The binder covers a patch of mostly loops on a flavodoxin/nitric oxide synthase protein, where aromatic and other nonpolar side chains lie exposed, with positive charges at the rim.

The target reads: MKIGIVVYSQTEHTYSVAQKLQEKFQEEGKEVEIERIVPEGEVHPGSKDIKFETLPDVEKYDALIFGSPVHAFSLAPAMKAYLEQIPSLQNKKIAAFVTKGLPFNWTGGNKAIDKIKDICQSKGGSIIGTEVVVWNKSRDKKIGDLIRKFSVIF

The starting binder, a 66-residue minibinder, reads: QEEEEEEEREELLSLIDEAIKDFILYIRYEYEDSGMSDEEFEEFYKNKRKKFLKDLKKFIEDWLNN

Co-folded model of the target and the binder:
């Protein structure tokens, strides 16, 4: 089983979670790679025709973990655009996580997760786990819980 | 210890800055996407700004007390 961890990350919060996941999978002898999504130029809500400097190809992976920050209380536009251009996620096992600054329900964690799930399912993907990480002072406990959960489901 | 406190303070300020930027983008996006009148937007903005400031205060308090 080949695992791809595909992340969009501006402040490195999301990327650092991906690195910890990769470490755990490698300790378990699992084949894992991290892929970073890099858009061309500045991207904001409402951006159209987002172009990418780095556009990972997910076809080679049996399992995928998508990681993204929450931007403007919703899924970051770069991750949304990336997911929308994937032709098919048929037969892929998918987990997702998002990072956010504020813990409150209306500030977009669940909305971002729901958007990832909707797009992936529309392309035939199977969502097997999701997590929201609030970047507060005690975040290491939640990150540990996320790593443990994702380690079990893959 | 003094270096650790400075790092925590810098991190908190960075997270506050990110939260404010995120809120501004949220408000702009909702205005552009919704078709609200200017009067409807002003009410929407006032309500959301009040809620955001209350939540940001709670986040800061939790950070400082942890």
């Amino acid at each position: 089983m080949k695992i791809g961890i595909v992340v969009y990350s501006q402040t490195e919060h999301t990327y650092s979670v991906a690195q910890k996941l990769q470490e755990k999978f490698q300790e378990e002898g699992k084949e894992v790679e991290i892929e970073r999504i890099v858009p061309e130029g500045e991207v904001h809500p409402g951006s159209k025709d987002i172009k990418f400097e780095t556009l990972p190809d997910v076809e080679k992976y049996d399992a995928l973990i998508f990681g993204s920050p929450v931007h403007a209380f919703s899924l970051a536009p770069a991750m949304k655009a990336y997911l929308e251009q994937i032709p098919s996620l048929q037969n892929k096992k998918i987990a997702a996580f998002v990072t956010k600054g504020l813990p409150f329900n209306w500030t977009g964690g669940n909305k971002a997760i729901d958007k990832i799930k909707d797009i992936c399912q529309s392309k035939g993907g199977s969502i097997i786990g999701t997590e929201v990480v609030v970047w507060n002072k005690s975040r290491d406990k939640k990150i540990g819980d996320l790593i443990r959960k994702f380690s079990v489901i893959f | 210890q003094e270096e650790e406190e400075e790092e925590e303070r810098e991190e908190l300020l960075s997270l506050i800055d990110e939260a404010i930027k995120d809120f501004i983008l949220y408000i702009r996006y909702e205005y552009e996407d919704s078709g609200m009148s200017d009067e409807e937007f002003e009410e929407f903005y006032k309500n959301k700004r009040k809620k955001f400031l209350k939540d940001l205060k709670k986040f800061i308090e939790d950070w400082l007390n942890n």

All structures and outcomes here are a model's predictions, plausible but never measured. Swapped residues always belong to the binder, whose first helix includes positions 8 to 32 and whose second includes 42 to 63. Each mutant is built on the current lead, the best design so far.

If the starting binder acquires proline in place of Glu11, tryptophan in place of Tyr29 and leucine in place of Phe52, which way does binding move? Downward, most likely, with no reliable pose. Proline disrupts helices and cannot keep Glu11's salt bridge to the target's Arg139. The other swaps resize side chains resting on target Pro45 and Trp106.

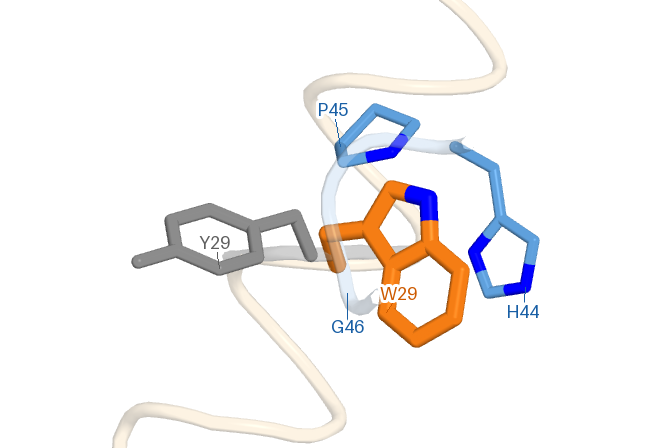
Tryptophan in place of Tyr29 near target His44, Pro45 and Gly46, with the old side chain gray, the new orange and target residues blue. The close-ups each come from a single predicted structure, whose polar contacts are dashed; some don't hold up in repeat predictions, and the text doesn't count them.

How do isoleucine in place of Leu15, tyrosine in place of Leu25 and aspartate in place of Tyr45 rate? Beneficial, most likely, and this mutant becomes the current lead. Leu25 touches only the target's Pro45, whereas tyrosine also stacks against and hydrogen-bonds to target His44, a plausible source of the gain. Position 15 shifts from target Trp135 to Gly101, and position 45 makes no lasting contact.

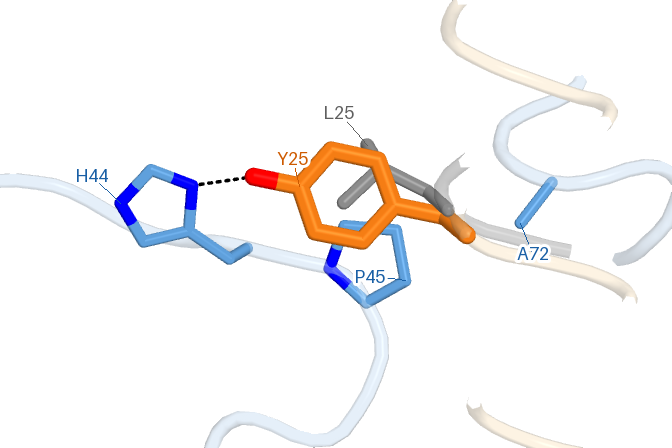
Tyrosine in place of Leu25, with target His44, Pro45 and Ala72.

Does a mutant with glutamate in place of Tyr25, tyrosine in place of Lys48 and aspartate in place of Trp63 outperform the current lead? No, it is predicted to underperform. Glu25 loses the target's His44, and Asp63 trades broad contact with target Asn136 and Lys137 for a salt bridge to that lysine. Tyr48 settles on target Trp106, but the binder's Phe23 and Tyr26 leave it.

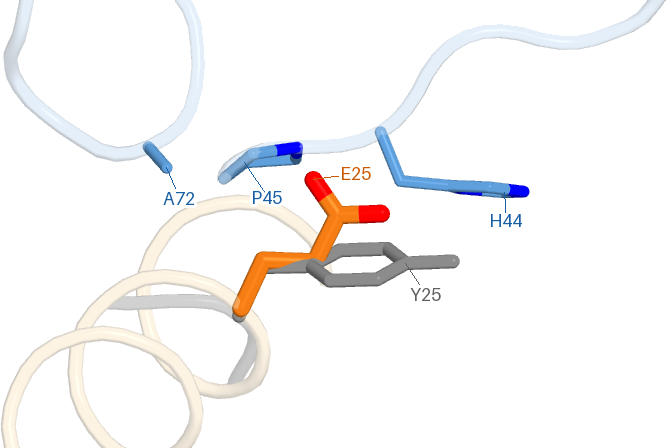
Glutamate in place of Tyr25, with target His44, Pro45 and Ala72.

Is binding lost with threonine in place of Tyr26, aspartate in place of Glu30 and tyrosine in place of Phe59? Yes, predicted binding falls steeply, and no dependable pose emerges. Threonine is probably too short to span the target's Phe73 and Trp106 as Tyr26 does. Tyr59 brings a hydroxyl to the nonpolar target residues Leu102, Pro103 and Phe104.

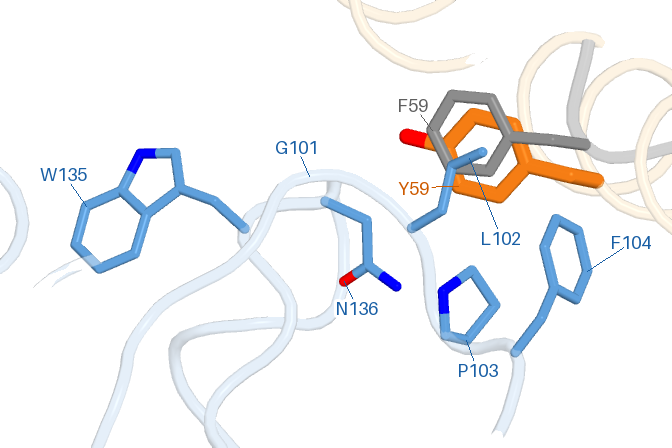
Tyrosine in place of Phe59, with target Leu102, Pro103 and Phe104.

What do glutamine in place of Glu18, asparagine in place of Phe23 and glutamine in place of Tyr25 do to complex formation? It is predicted to be disfavoured. Two rings become amides with less surface to bury: position 23 keeps the target's Phe73 but loses Trp106, and position 25 keeps Pro45 but loses His44. Position 18 only grazes the target either way.

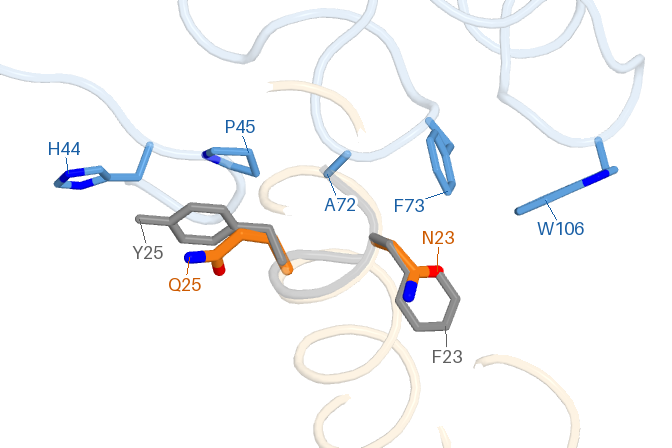
Glutamine in place of Tyr25 and asparagine in place of Phe23, with target His44, Pro45, Phe73 and Trp106.

Is binding better after methionine in place of Glu8, methionine in place of Ile15 and asparagine in place of Asp22? No, the model expects it to be worse. Met8 touches the target's Lys137 but cannot form a salt bridge. Asn22 keeps the hydrogen bond to target Ala72's backbone yet leaves His71. Met15's added contact with target Trp135 apparently cannot compensate.

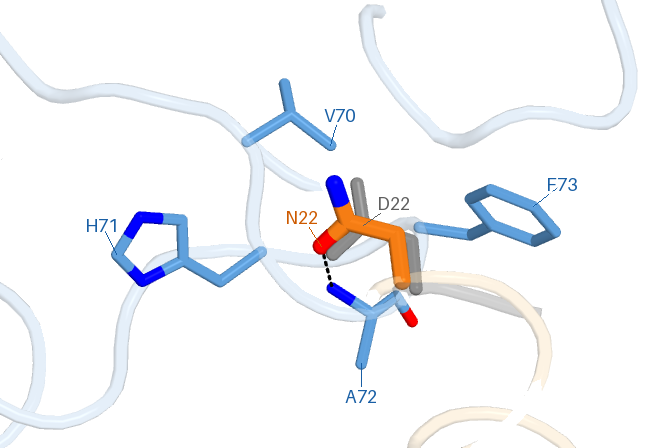
Asparagine in place of Asp22, with target His71, Ala72 and Phe73.

Where does binding go with lysine in place of Glu8, glutamine in place of Glu18 and tyrosine in place of Asp55? Sharply downward, most likely, leaving the pose uncertain. Lys8 would face the like charge of the target's Lys137, and a bulky ring replaces the small acid that hydrogen-bonds to target Trp106.

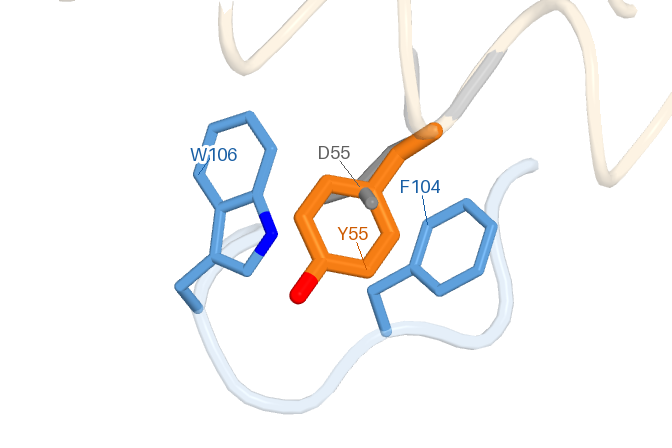
Tyrosine in place of Asp55, with target Phe104 and Trp106.

How should phenylalanine in place of Asp22, methionine in place of Tyr25 and lysine in place of Phe59 be rated? Very harmful, most likely; the model cannot place this binder firmly. Neither Phe22 nor Met25 can keep the old hydrogen bonds to the target's Ala72 and His44, and Lys59 would bring charge to the greasy target Leu102.

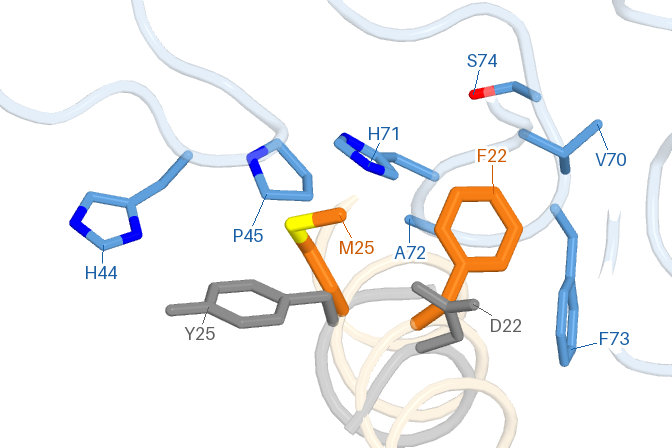
Phenylalanine in place of Asp22 and methionine in place of Tyr25, overlaid on the lead's pose by target His44, Pro45 and Ala72.

Do lysine in place of Glu8, lysine in place of Asp55, serine in place of Leu56 and methionine in place of Phe59 beat the current lead? No, they are predicted to fall far short, without a credible pose. The charge reversals probably spoil pairings with the target's Lys137 and Trp106, while the other swaps thin the nonpolar cover over target Leu102.

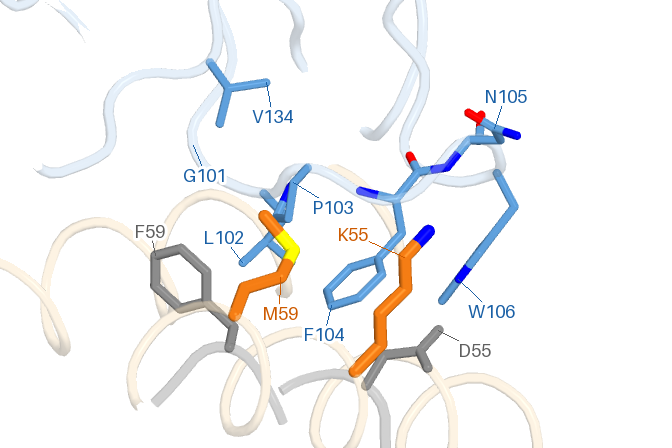
Methionine in place of Phe59 and lysine in place of Asp55, overlaid on the lead's pose by target Leu102, Phe104 and Trp106.

Is binding lost with isoleucine in place of Lys21, phenylalanine in place of Tyr26 and methionine in place of Lys48? No, a gain is predicted, and this mutant becomes the current lead. Ile21 reaches the target's Pro45, and Met48 lies against target Trp106, where the lysines made little or no contact. Phe26 holds target Phe73 and Trp106 and adds Ala72. Extra buried nonpolar surface probably helps.

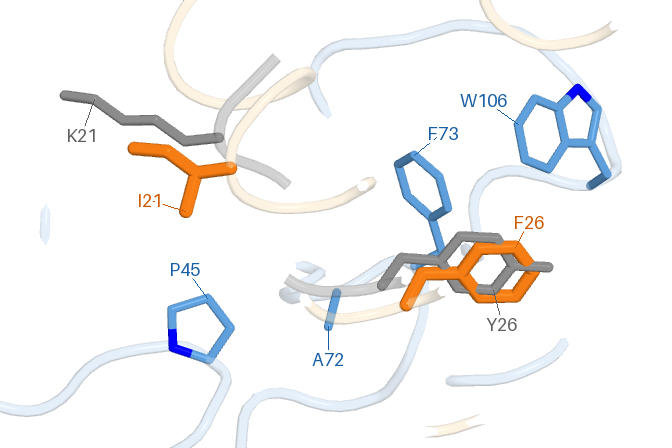
Phenylalanine in place of Tyr26 and isoleucine in place of Lys21, with target Pro45, Ala72, Phe73 and Trp106.

How does the complex fare with threonine in place of Asp22, phenylalanine in place of Tyr25, alanine in place of Tyr29 and phenylalanine in place of Trp63? Its formation is predicted to be strongly disfavoured, and no pose is convincing. Phe25 lacks the hydroxyl for the target's His44, Thr22 may miss target Ala72's backbone, and the other two side chains shrink.

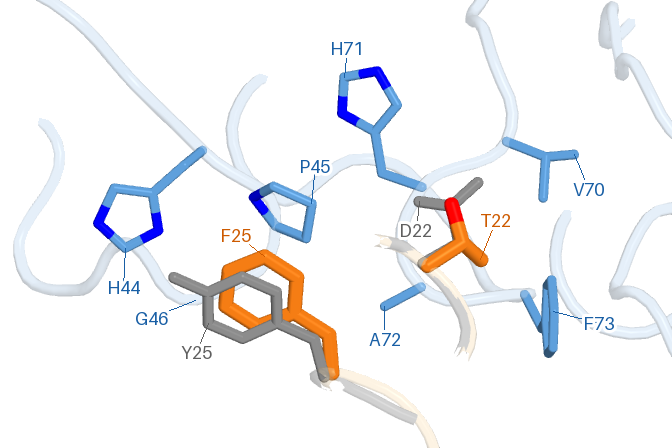
Threonine in place of Asp22 and phenylalanine in place of Tyr25, overlaid on the lead's pose by target His44, Pro45 and Ala72.

Is binding better after methionine in place of Phe26, glutamate in place of Met48, aspartate in place of Lys51 and leucine in place of Phe52? No, it is computed to be much worse, with no settled pose. All four original residues touch the target's Trp106, and ringing that indole with acids while removing two aromatics probably undoes its burial.

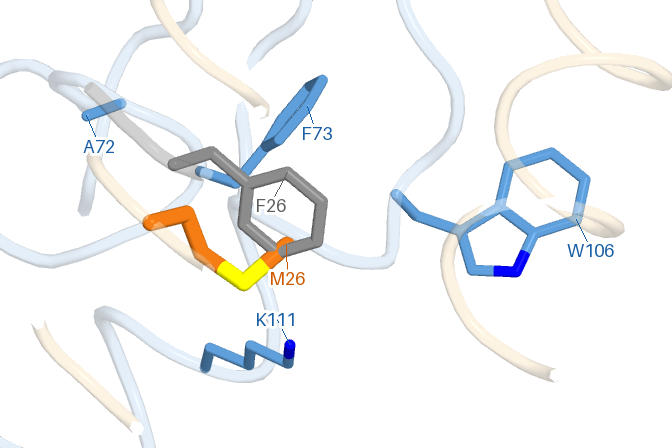
Methionine in place of Phe26, with target Phe73 and Trp106.

Suppose the lead takes methionine in place of Phe23, glutamine in place of Tyr25 and asparagine in place of Phe52: which way does binding move? Far downward, most likely, and the pose becomes unreliable. Two rings against the target's Trp106 disappear, along with the ring over target His44 and Pro45.

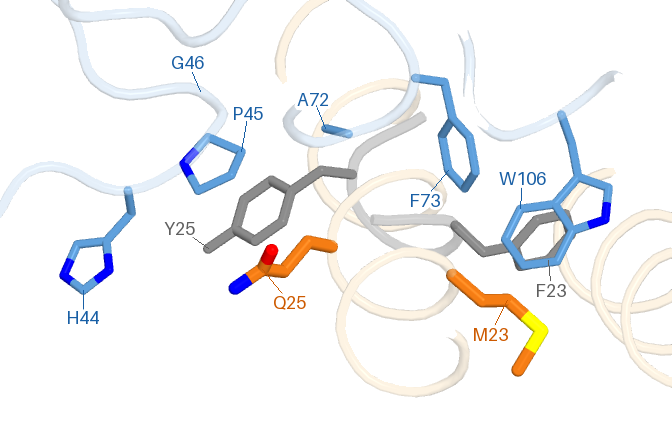
Glutamine in place of Tyr25 and methionine in place of Phe23, with target His44, Pro45, Phe73 and Trp106.

How do aspartate in place of Glu8, aspartate in place of Tyr29 and lysine in place of Glu42 rate? Beneficial, most likely, making this mutant the current lead. Asp8 keeps the salt bridge to the target's Lys137, and position 42 stays clear. Asp29 gives up tyrosine's hold on target Pro45 and Gly46, while the binder's Arg28 now hydrogen-bonds to that glycine's backbone, close to the like-charged target Lys48. These contacts do not clearly explain the gain.

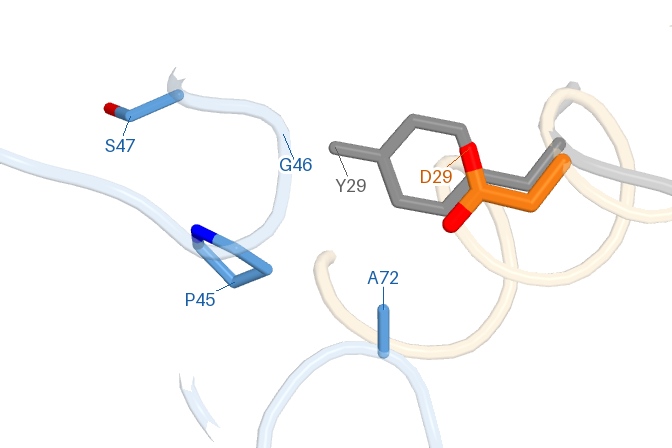
Aspartate in place of Tyr29, with target Pro45, Gly46 and Ala72.

Does a mutant with methionine in place of Tyr25, aspartate in place of Glu30 and asparagine in place of Asp55 outperform the current lead? No, it is expected to trail badly, with no trustworthy pose. Position 25 loses its ring, the shorter Asp30 may miss Glu30's salt bridge to the target's Lys111, and Asn55 may accept target Trp106's hydrogen bond more weakly.

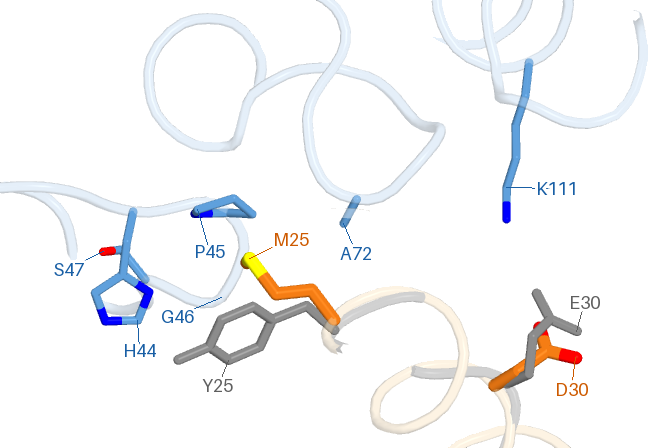
Methionine in place of Tyr25 and aspartate in place of Glu30, overlaid on the lead's pose by target His44, Pro45 and Lys111.

Is binding lost with methionine in place of Asp22, threonine in place of Tyr25 and methionine in place of Asp29? Yes, a large decline is predicted, and the binder's placement is doubtful. Met22 cannot replace the hydrogen bond to the target's Ala72, and threonine is probably too small to cover target His44, Pro45 and Gly46.

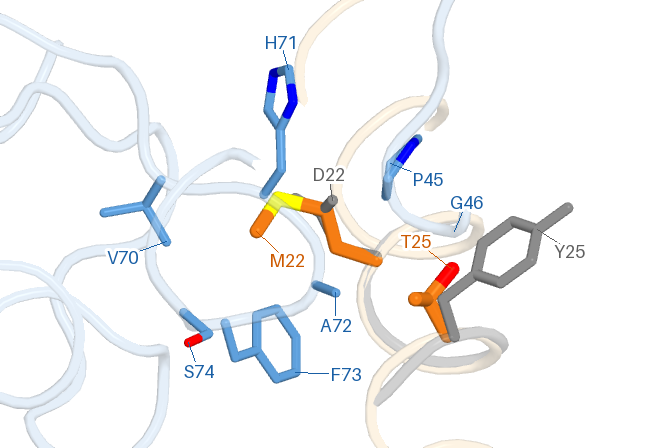
Methionine in place of Asp22 and threonine in place of Tyr25, overlaid on the lead's pose by target Pro45, His71 and Ala72.

What do tryptophan in place of Phe26, alanine in place of Arg28 and lysine in place of Tyr31 do to complex formation? They are predicted to leave it about the same, so the lead stands. Trp26 still covers the target's Phe73 and Trp106, adding Ala72. Ala28 sheds both a hydrogen bond to target Gly46 and a repulsion from target Lys48, which may offset each other. Position 31 stays off the interface.

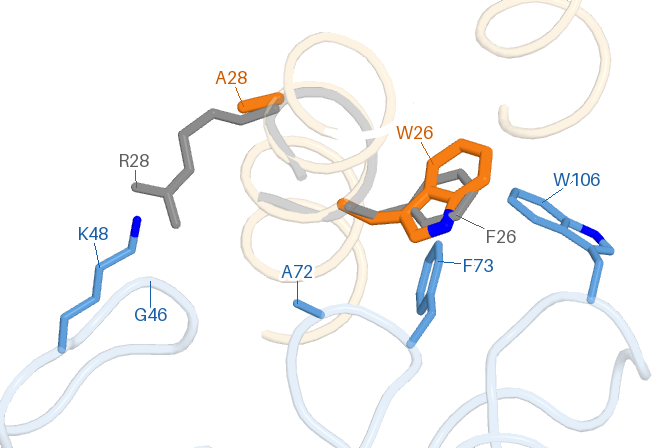
Tryptophan in place of Phe26 and alanine in place of Arg28, with target Gly46, Lys48, Phe73 and Trp106.

Is binding better after lysine in place of Glu10, tyrosine in place of Phe26 and arginine in place of Lys54? No, it is predicted to be essentially unchanged, and the lead stays. Either ring at 26 meets the target's Phe73 and Trp106, so the hydroxyl seems unimportant. The other positions make no regular contact.

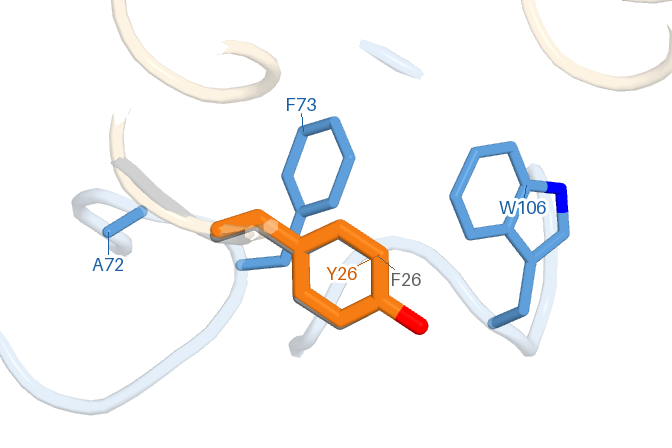
Tyrosine in place of Phe26, with target Ala72, Phe73 and Trp106.

Which way does binding move with glycine in place of Leu12, glutamine in place of Glu30, arginine in place of Lys54 and serine in place of Ile60? Upward, most likely, and this mutant becomes the current lead. Gln30 forfeits the salt bridge to the target's Lys111, and the other three positions stay off the target. The binder's Leu56 closes on target Leu102 while two other contacts lapse, so the cause is unclear.

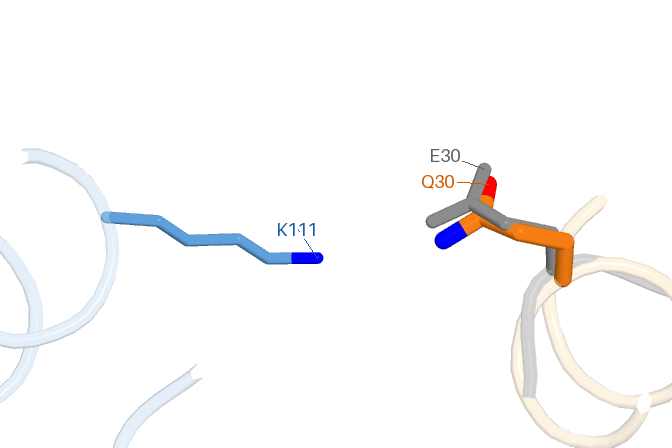
Glutamine in place of Glu30, with target Lys111.

That mutant is the best overall, predicted with a confident interface to bind far better than the start: QEEEEEEDREEGLSIIDEAIIDFIYFIRDQYEDSGMSDEEFKEFDKNMRKKFLRDLKKFSEDWLNN

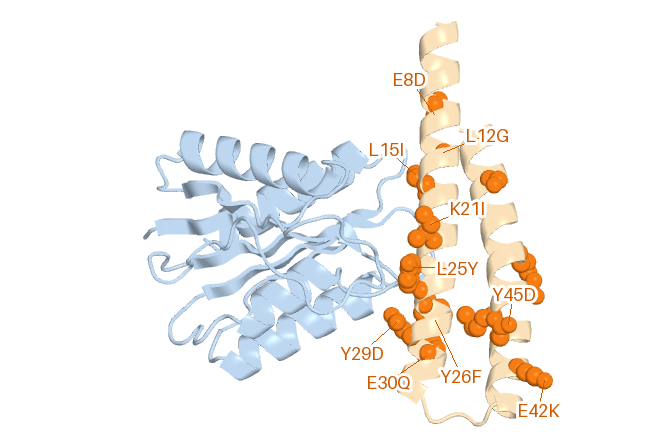
The final complex, target pale blue and binder pale orange, with side chains that differ from the start as orange spheres.

Because swaps come in groups, single-position lessons are inferences. The predictions favor a nonpolar centre: binder Phe23, Phe52, Met48 and any of the three tested rings at 26 around the target's Trp106 and Phe73, with Phe59 over target Leu102 and Phe104. They favor Ile21 and Tyr25 on the target's His44–Gly46 loop, and Asp22 and Asp55 as hydrogen-bond acceptors for target Ala72's backbone and Trp106. At the rim, they favor acids at 8 and 11 facing target Lys137 and Arg139, with Trp63 alongside; the ring at 29 and the charge at 30 appear dispensable. They disfavor stripping the central rings, replacing Tyr25 or either central aspartate, crowding target Trp106 with additional acids, and setting a positive charge opposite target Lys137.